# Tuning a minibinder against a molybdopterin oxidoreductase

Our target is a molybdopterin oxidoreductase from the FCB group.

Target sequence: MSHINTKDIVCIVCPVGCKLTIEKSGDEYLVKGNKCKRGYDYAIEELTHPTRMLTSTVKLTGSHHVRLPVHSSVPIPKDLIFKAMNVINACTVKAPVRTGEVLIENILNTGVNICSSRTIE

Starting binder: MTEEEFKEKLKENVEVVIEFAIEDGDKEKAKEFAKEEHENYADIAPDLELEELYEIVDKKYDEIMNS

Structure prediction before any mutation:
Amino acid sequence: MSHINTKDIVCIVCPVGCKLTIEKSGDEYLVKGNKCKRGYDYAIEELTHPTRMLTSTVKLTGSHHVRLPVHSSVPIPKDLIFKAMNVINACTVKAPVRTGEVLIENILNTGVNICSSRTIE
Amino acid sequence: MTEEEFKEKLKENVEVVIEFAIEDGDKEKAKEFAKEEHENYADIAPDLELEELYEIVDKKYDEIMNS
């Protein structure tokens, strides 16, 4: 069953900044407004493999704070967010920690690390 | 996790960031975080309203400042 789904985005892969319109018709995507192949590829990637920066908190010991803000090193696949949150919820970290310190390496075999967002002495 | 559990986790995350924002002396930074979290996850937790997160910021701030 096909529904036409239209989305407008601004291409960020070059300084031109083309405004792209993306339409889904059946199993195919139509990209309008791109001036180059890179803009087309960018639009398709955004629609077919959405990613999000993961921000969350882990349990913290050795501090008056009981949880520590964390973030992913790069965006992770959107469809893994719930699973990633489960992993993070099971994680406990002991102070001291430094901003940027890797707390969970290669989460869910994505090649993405979960890093501390703050320094706690 | 379920969508409901995810919404509760987002609320917990906002509460944590508020504690750090109070140490930094900036309640508005906590509201900025809540807005960024909402925008980042809006399509994953569509039933979570930004105003709901703002209420959590205000309530937690008052609790901490009054304790």
């Amino acid at each position: 069953m096909s529904h036409i789904n239209t989305k407008d985005i601004v291409c960020i892969v070059c300084p031109v900044g083309c405004k792209l319109t993306i339409e889904k018709s059946g199993d195919e995507y139509l990209v309008k407004g791109n001036k180059c192949k890179r803009g087309y590829d960018y639009a398709i990637e955004e629609l077919t493999h959405p990613t999000r920066m993961l921000t969350s908190t882990v349990k913290l010991t050795g501090s008056h704070h009981v949880r520590l803000p964390v973030h992913s090193s790069v965006p992770i696949p959107k469809d893994l967010i719930f699973k990633a949150m489960n992993v993070i919820n099971a994680c406990t970290v002991k102070a001291p920690v430094r901003t940027g310190e890797v707390l969970i390496e290669n989460i869910l075999n994505t090649g993405v690390n979960i890093c501390s967002s703050r320094t706690i002495e | 996790m379920t969508e409901e559990e995810f919404k509760e986790k987002l609320k917990e995350n906002v509460e944590v960031v508020i504690e750090f924002a109070i140490e930094d002396g900036d309640k508005e930074k906590a509201k900025e975080f809540a807005k960024e979290e909402h925008e980042n996850y809006a399509d994953i937790a569509p039933d979570l309203e930004l105003e709901e997160l703002y209420e959590i910021v205000d309530k937690k701030y008052d609790e901490i400042m009054n304790s």

Every structure and every shift in binding that we discuss is computed, and none is measured.

## 1. p.Asn13Pro/p.Glu37Asp

Let's begin with both binder helices. Asn13, in the first, packs and hydrogen-bonds against target Ser56 and Thr57. Glu37, in the second, hydrogen-bonds to target Thr55.

This mutant underperforms the parent sequence badly in silico. Asp37 keeps its bond, but Pro13 only packs. Proline cannot donate hydrogen bonds and strains a helix, so it is the likelier cause, though the replacements are tested together.

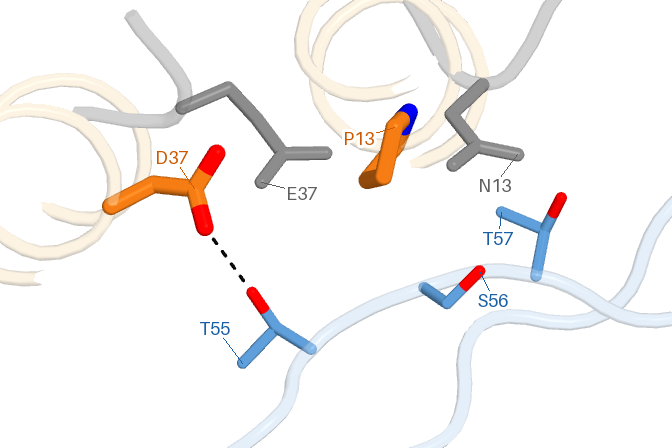
The p.Asn13Pro/p.Glu37Asp replacements beside target Thr55, Ser56 and Thr57, with old side chains gray, new ones orange and target residues blue. These views use one predicted model apiece and draw its polar contacts as dashes; a bond that most other predictions lack is treated as absent in the text.

## 2. p.Phe20Tyr

Farther along the first helix, binder Phe20 rests against target His65, Pro69, Arg118 and Ile120.

In silico, the mutant is about level with the parent sequence, which stays. Tyrosine preserves the packing and hydrogen-bonds to the backbone of target Arg67. Meanwhile, binder Glu12 loses its salt bridge to that arginine, perhaps cancelling the gain.

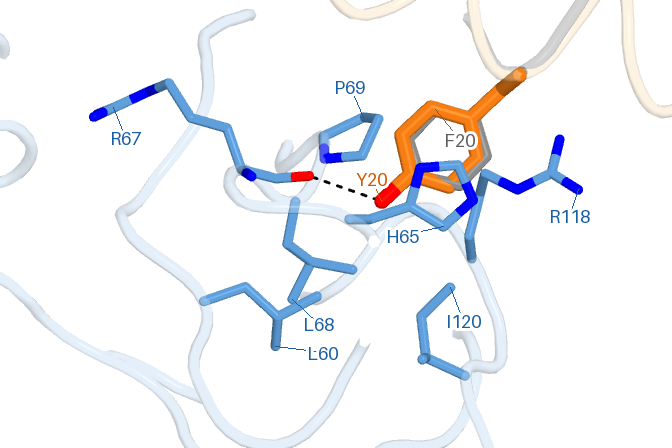
The p.Phe20Tyr replacement among target His65, Arg67, Pro69, Arg118 and Ile120.

## 3. p.Glu37Gln/p.Tyr41Glu

In the binder's second helix, Glu37 and Tyr41 both hydrogen-bond to target Thr55, the tyrosine to its backbone. The ring also leans on target Ile81.

Here the mutant underperforms in silico. Gln37 still reaches Thr55, whereas Glu41 makes no lasting contact. That points toward the missing ring, without clearing the glutamine.

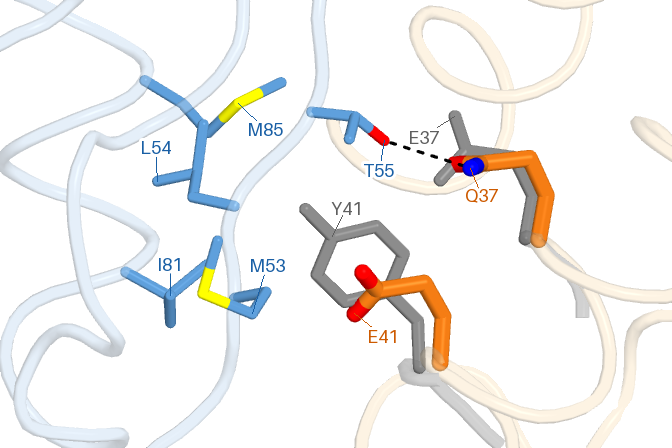
The p.Glu37Gln/p.Tyr41Glu replacements near target Thr55, Ile81 and Met85.

## 4. p.Lys9Gln/p.Phe20Tyr

Binder Lys9 hydrogen-bonds to target Thr57 and Asn89, with its positive charge close to target Arg67. Binder Phe20, remember, lies against the patch around target Pro69.

The pair outperforms in silico and becomes the parent sequence. Gln9 keeps the bond to Asn89, and Tyr20 again finds the Arg67 backbone. Since tyrosine alone makes little difference, we can infer that glutamine matters, alone or with it, probably by relieving charge repulsion.

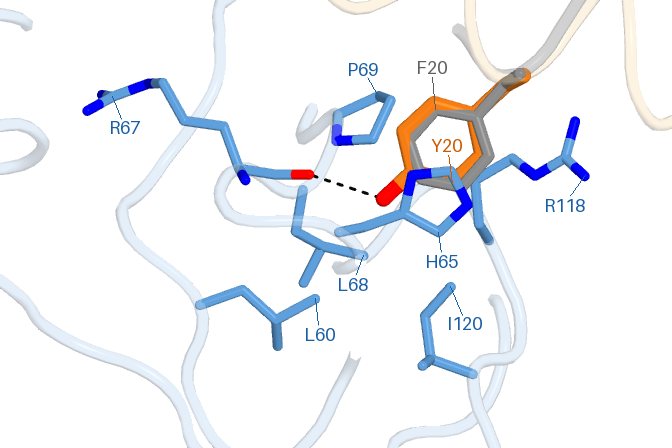
The p.Phe20Tyr replacement beside target His65, Arg67, Pro69, Arg118 and Ile120.

## 5. p.Ile44Leu

Binder Ile44, in the second helix, sits against target Lys78 and Phe82.

We see essentially no change in silico and keep the parent sequence. Leucine holds these contacts and also touches target Ile81. Either hydrophobic shape appears to suit this spot.

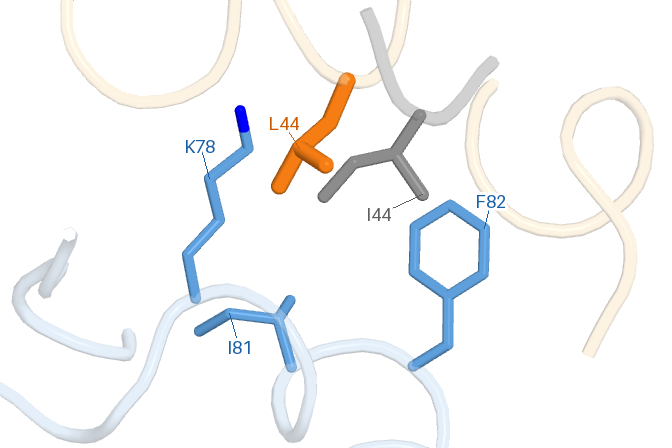
The p.Ile44Leu replacement against target Lys78, Ile81 and Phe82.

## 6. p.Glu12Lys/p.Pro46Glu

Binder Glu12, in the first helix, forms a salt bridge with target Arg67. Binder Pro46 lies in a loop and has no regular contact with the target.

The mutant underperforms in silico. Lys12 still touches Arg67, but now positive faces positive. Repulsion is a plausible reason, although Glu46, also out of contact, could affect the loop.

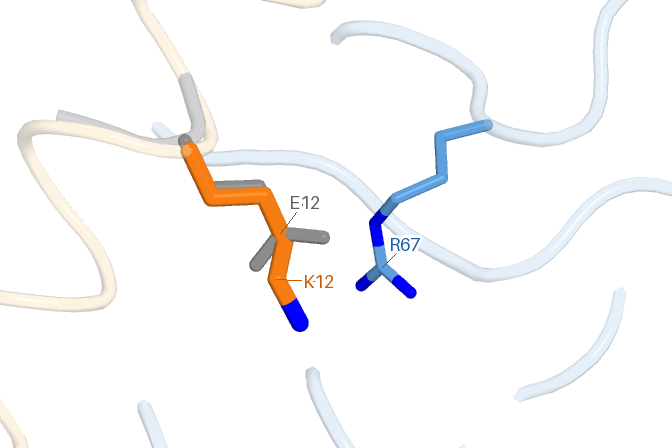
The p.Glu12Lys replacement next to target Arg67.

## 7. p.Val16Ile

Now we add a single carbon to binder Val16, which nestles against target Thr57 and Arg67 from the first helix.

In silico, isoleucine underperforms valine. It touches the same partners, while binder Glu12 stops packing against Arg67. Space may be tight, but the contacts don't settle it.

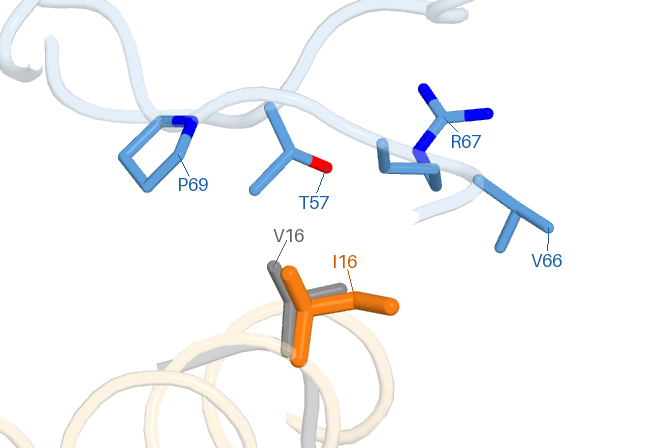
The p.Val16Ile replacement near target Thr57, Arg67 and Pro69.

## 8. p.Gln9Ser/p.Asp24Ile

These replacements sit toward opposite ends of the binder's first helix. Gln9 hydrogen-bonds to target Asn89, and Asp24 pairs with target Arg118.

The mutant underperforms by a wide margin in silico. Ser9 only grazes target Met85 and Asn89, and Ile24 has no steady partner. Serine seems too short and isoleucine lacks the charge, so either loss could contribute.

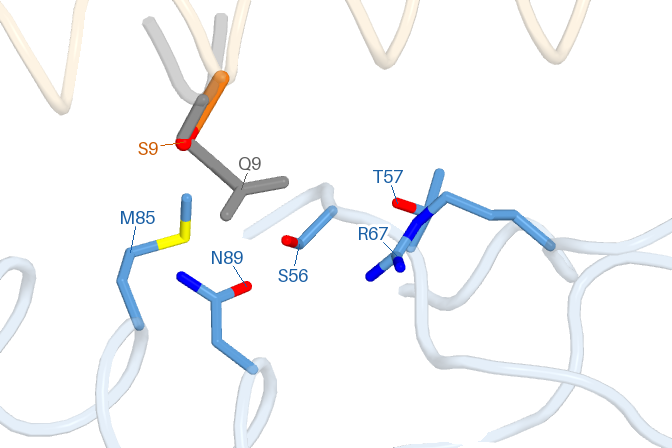
The p.Gln9Ser replacement near target Thr57, Met85 and Asn89.

## 9. p.Phe6Tyr/p.Tyr41Asp

From the first helix, binder Phe6 covers target Ile81, Phe82 and Met85. Binder Tyr41 shares Ile81 and Met85 and bonds to the backbone of target Thr55.

In silico, this pair underperforms severely. Tyr6 keeps its neighbors, while Asp41 trades all the old contacts for a salt bridge with target Arg52. That bridge probably cannot replace the ring, though a hydroxyl at position 6 may also suit this greasy patch poorly.

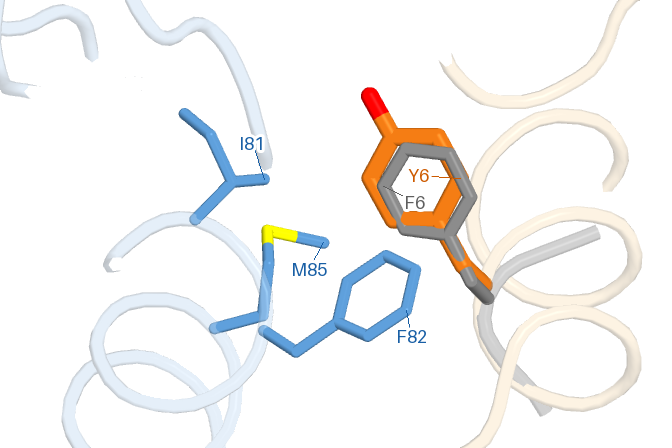
The p.Phe6Tyr replacement against target Ile81, Phe82 and Met85.

## 10. p.Tyr20Leu/p.Asp24Glu

Binder Tyr20 spans target His65, Pro69, Arg118 and Ile120 and bonds to the Arg67 backbone. A turn away, binder Asp24 pairs with Arg118.

The result is a mutant that greatly underperforms in silico. Glu24 preserves the salt bridge, but Leu20 loses Ile120 and the backbone bond. Leucine likely fills the site less well, although the longer acid may share the responsibility.

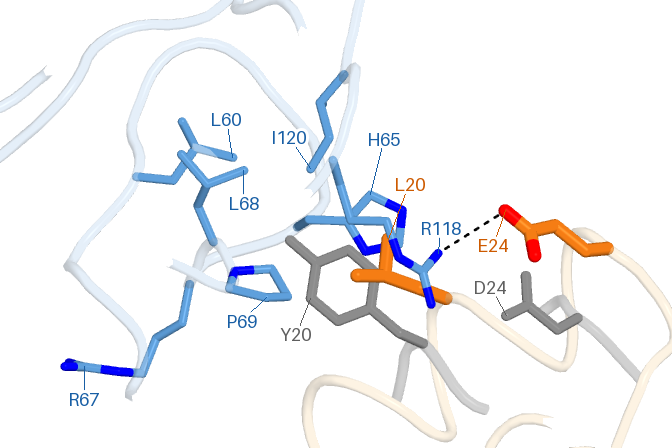
The p.Tyr20Leu/p.Asp24Glu replacements near target His65, Pro69, Arg118 and Ile120.

## 11. p.Ile22Leu

Binder Ile22 belongs to the first helix and makes no sustained contact with the target.

The leucine mutant underperforms in silico. Leu22 also stays off the target, so direct contacts offer no explanation. The binder's own packing may be involved.

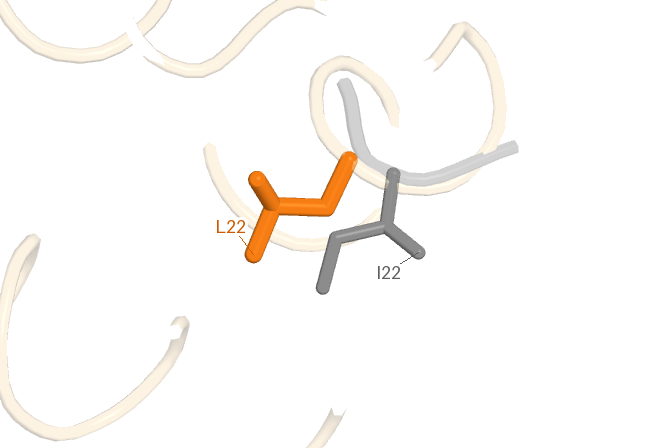
The p.Ile22Leu replacement, with no target residue close enough to draw.

## 12. p.Tyr20Asp

What about an acid at binder position 20, where the tyrosine touches target Arg118 along with His65, Pro69 and Ile120?

It underperforms in silico. Asp20 forms a salt bridge with Arg118 but gives up the other packing and the bond to the target backbone, and binder Glu12 loses Arg67. Broad coverage seems worth more here than a charge pair.

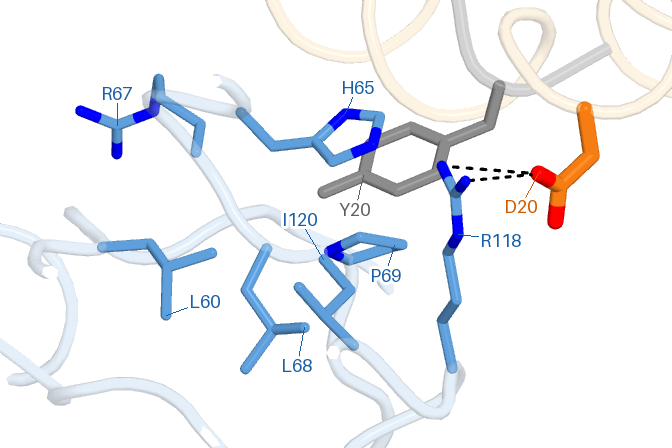
The p.Tyr20Asp replacement near target His65, Pro69, Arg118 and Ile120.

## 13. p.Tyr20Phe/p.Glu23Gln

Binder Tyr20 offers its hydroxyl to the backbone of target Arg67, and nearby binder Glu23 hydrogen-bonds to target His64 and His65.

Against the parent sequence, this mutant underperforms in silico. Phe20 packs as before without the backbone bond, and Gln23 holds only His65. The two rings were comparable earlier, which casts suspicion on Gln23, but that comparison had lysine at position 9.

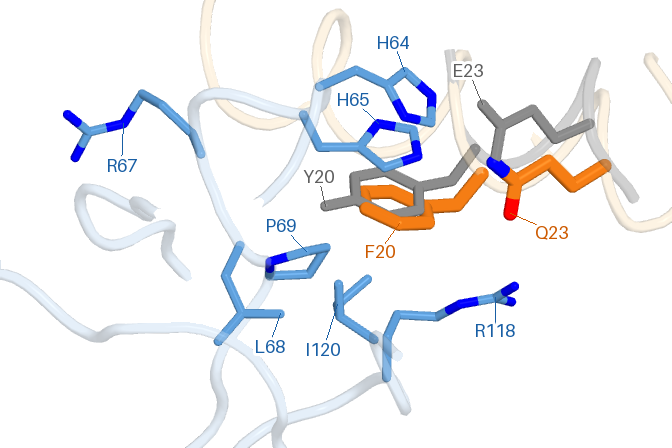
The p.Tyr20Phe/p.Glu23Gln replacements beside target His64, His65, Arg67 and Pro69.

## 14. p.Asn13Val/p.Tyr41Phe

Binder Asn13 hydrogen-bonds to target Thr57, including its backbone. Binder Tyr41 does likewise with the backbone of target Thr55, while covering Ile81 and Met85.

We get a mutant that underperforms heavily in silico. Val13 touches only target Ser56, and Phe41 settles against target Arg52, Leu54 and Ile81. Neither side chain can hydrogen-bond, suggesting that this target strand needs polar partners, though we cannot separate the two effects.

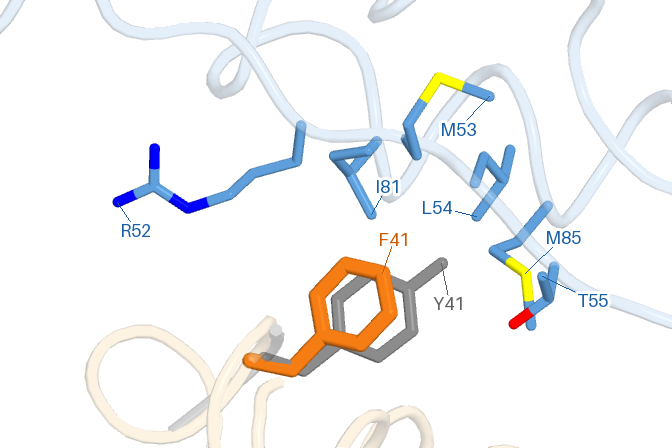
The p.Tyr41Phe replacement among target Arg52, Leu54, Thr55, Ile81 and Met85.

## 15. p.Ile18Ser

Binder Ile18, in the first helix, has no persistent contact with the target.

Serine outperforms it in silico, giving us a new parent sequence. Ser18 does not reach the target either. Elsewhere, binder Gln9 now packs against target Met85, binder Val17 meets target Pro69, and binder Asn13 bonds to the backbone of target Thr55. The helix may settle differently, but the cause is uncertain.

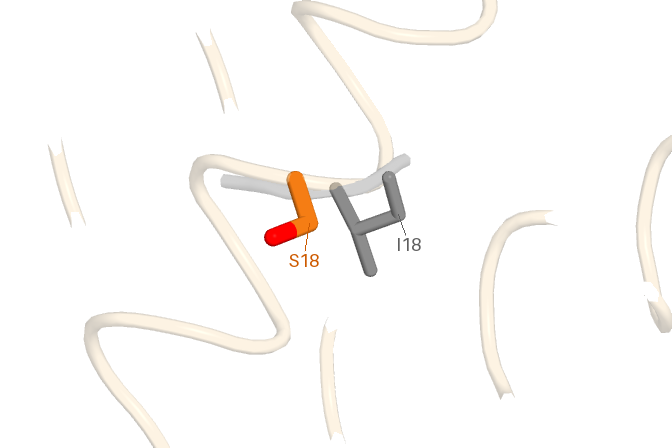
The p.Ile18Ser replacement, with no target residue near enough to show.

## 16. p.Thr2Asp/p.Ile44Leu

Binder Thr2, in the opening loop, just brushes target Phe82. Binder Ile44 lies against target Lys78 and Phe82.

Mutant and parent sequence perform about equally in silico, so we adopt neither replacement. Asp2 remains peripheral, and Leu44 again adds target Ile81. Both positions seem to tolerate these swaps.

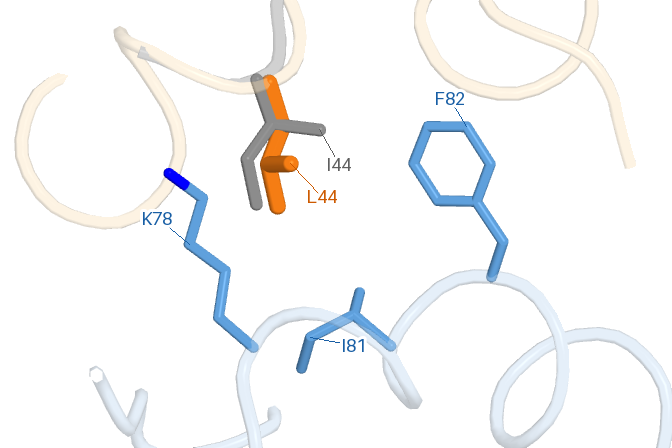
The p.Ile44Leu replacement beside target Lys78, Ile81 and Phe82.

## What this target wants

Our best design carries p.Lys9Gln/p.Ile18Ser/p.Phe20Tyr. It far outperforms the starting binder in silico, and its interface is predicted with confidence.

Final binder: MTEEEFKEQLKENVEVVSEYAIEDGDKEKAKEFAKEEHENYADIAPDLELEELYEIVDKKYDEIMNS

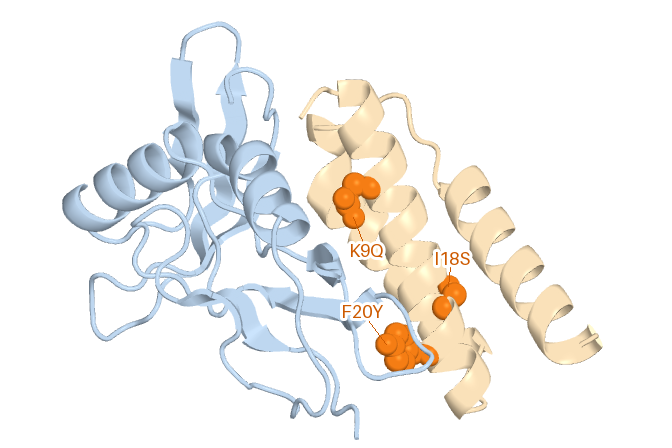
The whole final complex, with the target pale blue, the binder pale orange and side chains that differ from the start as orange spheres.

So what should we take away? The predictions favor hydrogen-bonding side chains along the target's Thr55 to Thr57 strand, namely binder Asn13 and Tyr41. They favor an aromatic ring at binder position 20, across target His65, Pro69, Arg118 and Ile120, and compact valine at 16. Binder Met1, Phe6 and isoleucine or leucine at 44 cover the hydrophobic patch around target Phe82.

For charge, the favored design sets binder Glu12 against target Arg67, Asp24 against target Arg118, and Asp43 against target Arg52 and Lys78, although Asp43 is never varied. Binder Glu23 bonds to target His65, and neutral Gln9 reaches target Asn89. Away from the interface, the predictions prefer binder Ser18 and Ile22, for reasons that remain unclear.

They argue against lysine near target Arg67, proline or valine at binder position 13, and trading the rings at 20 or 41 for acids, even when a salt bridge results. Much of that evidence comes from paired replacements, so we should hold the single-residue lessons loosely.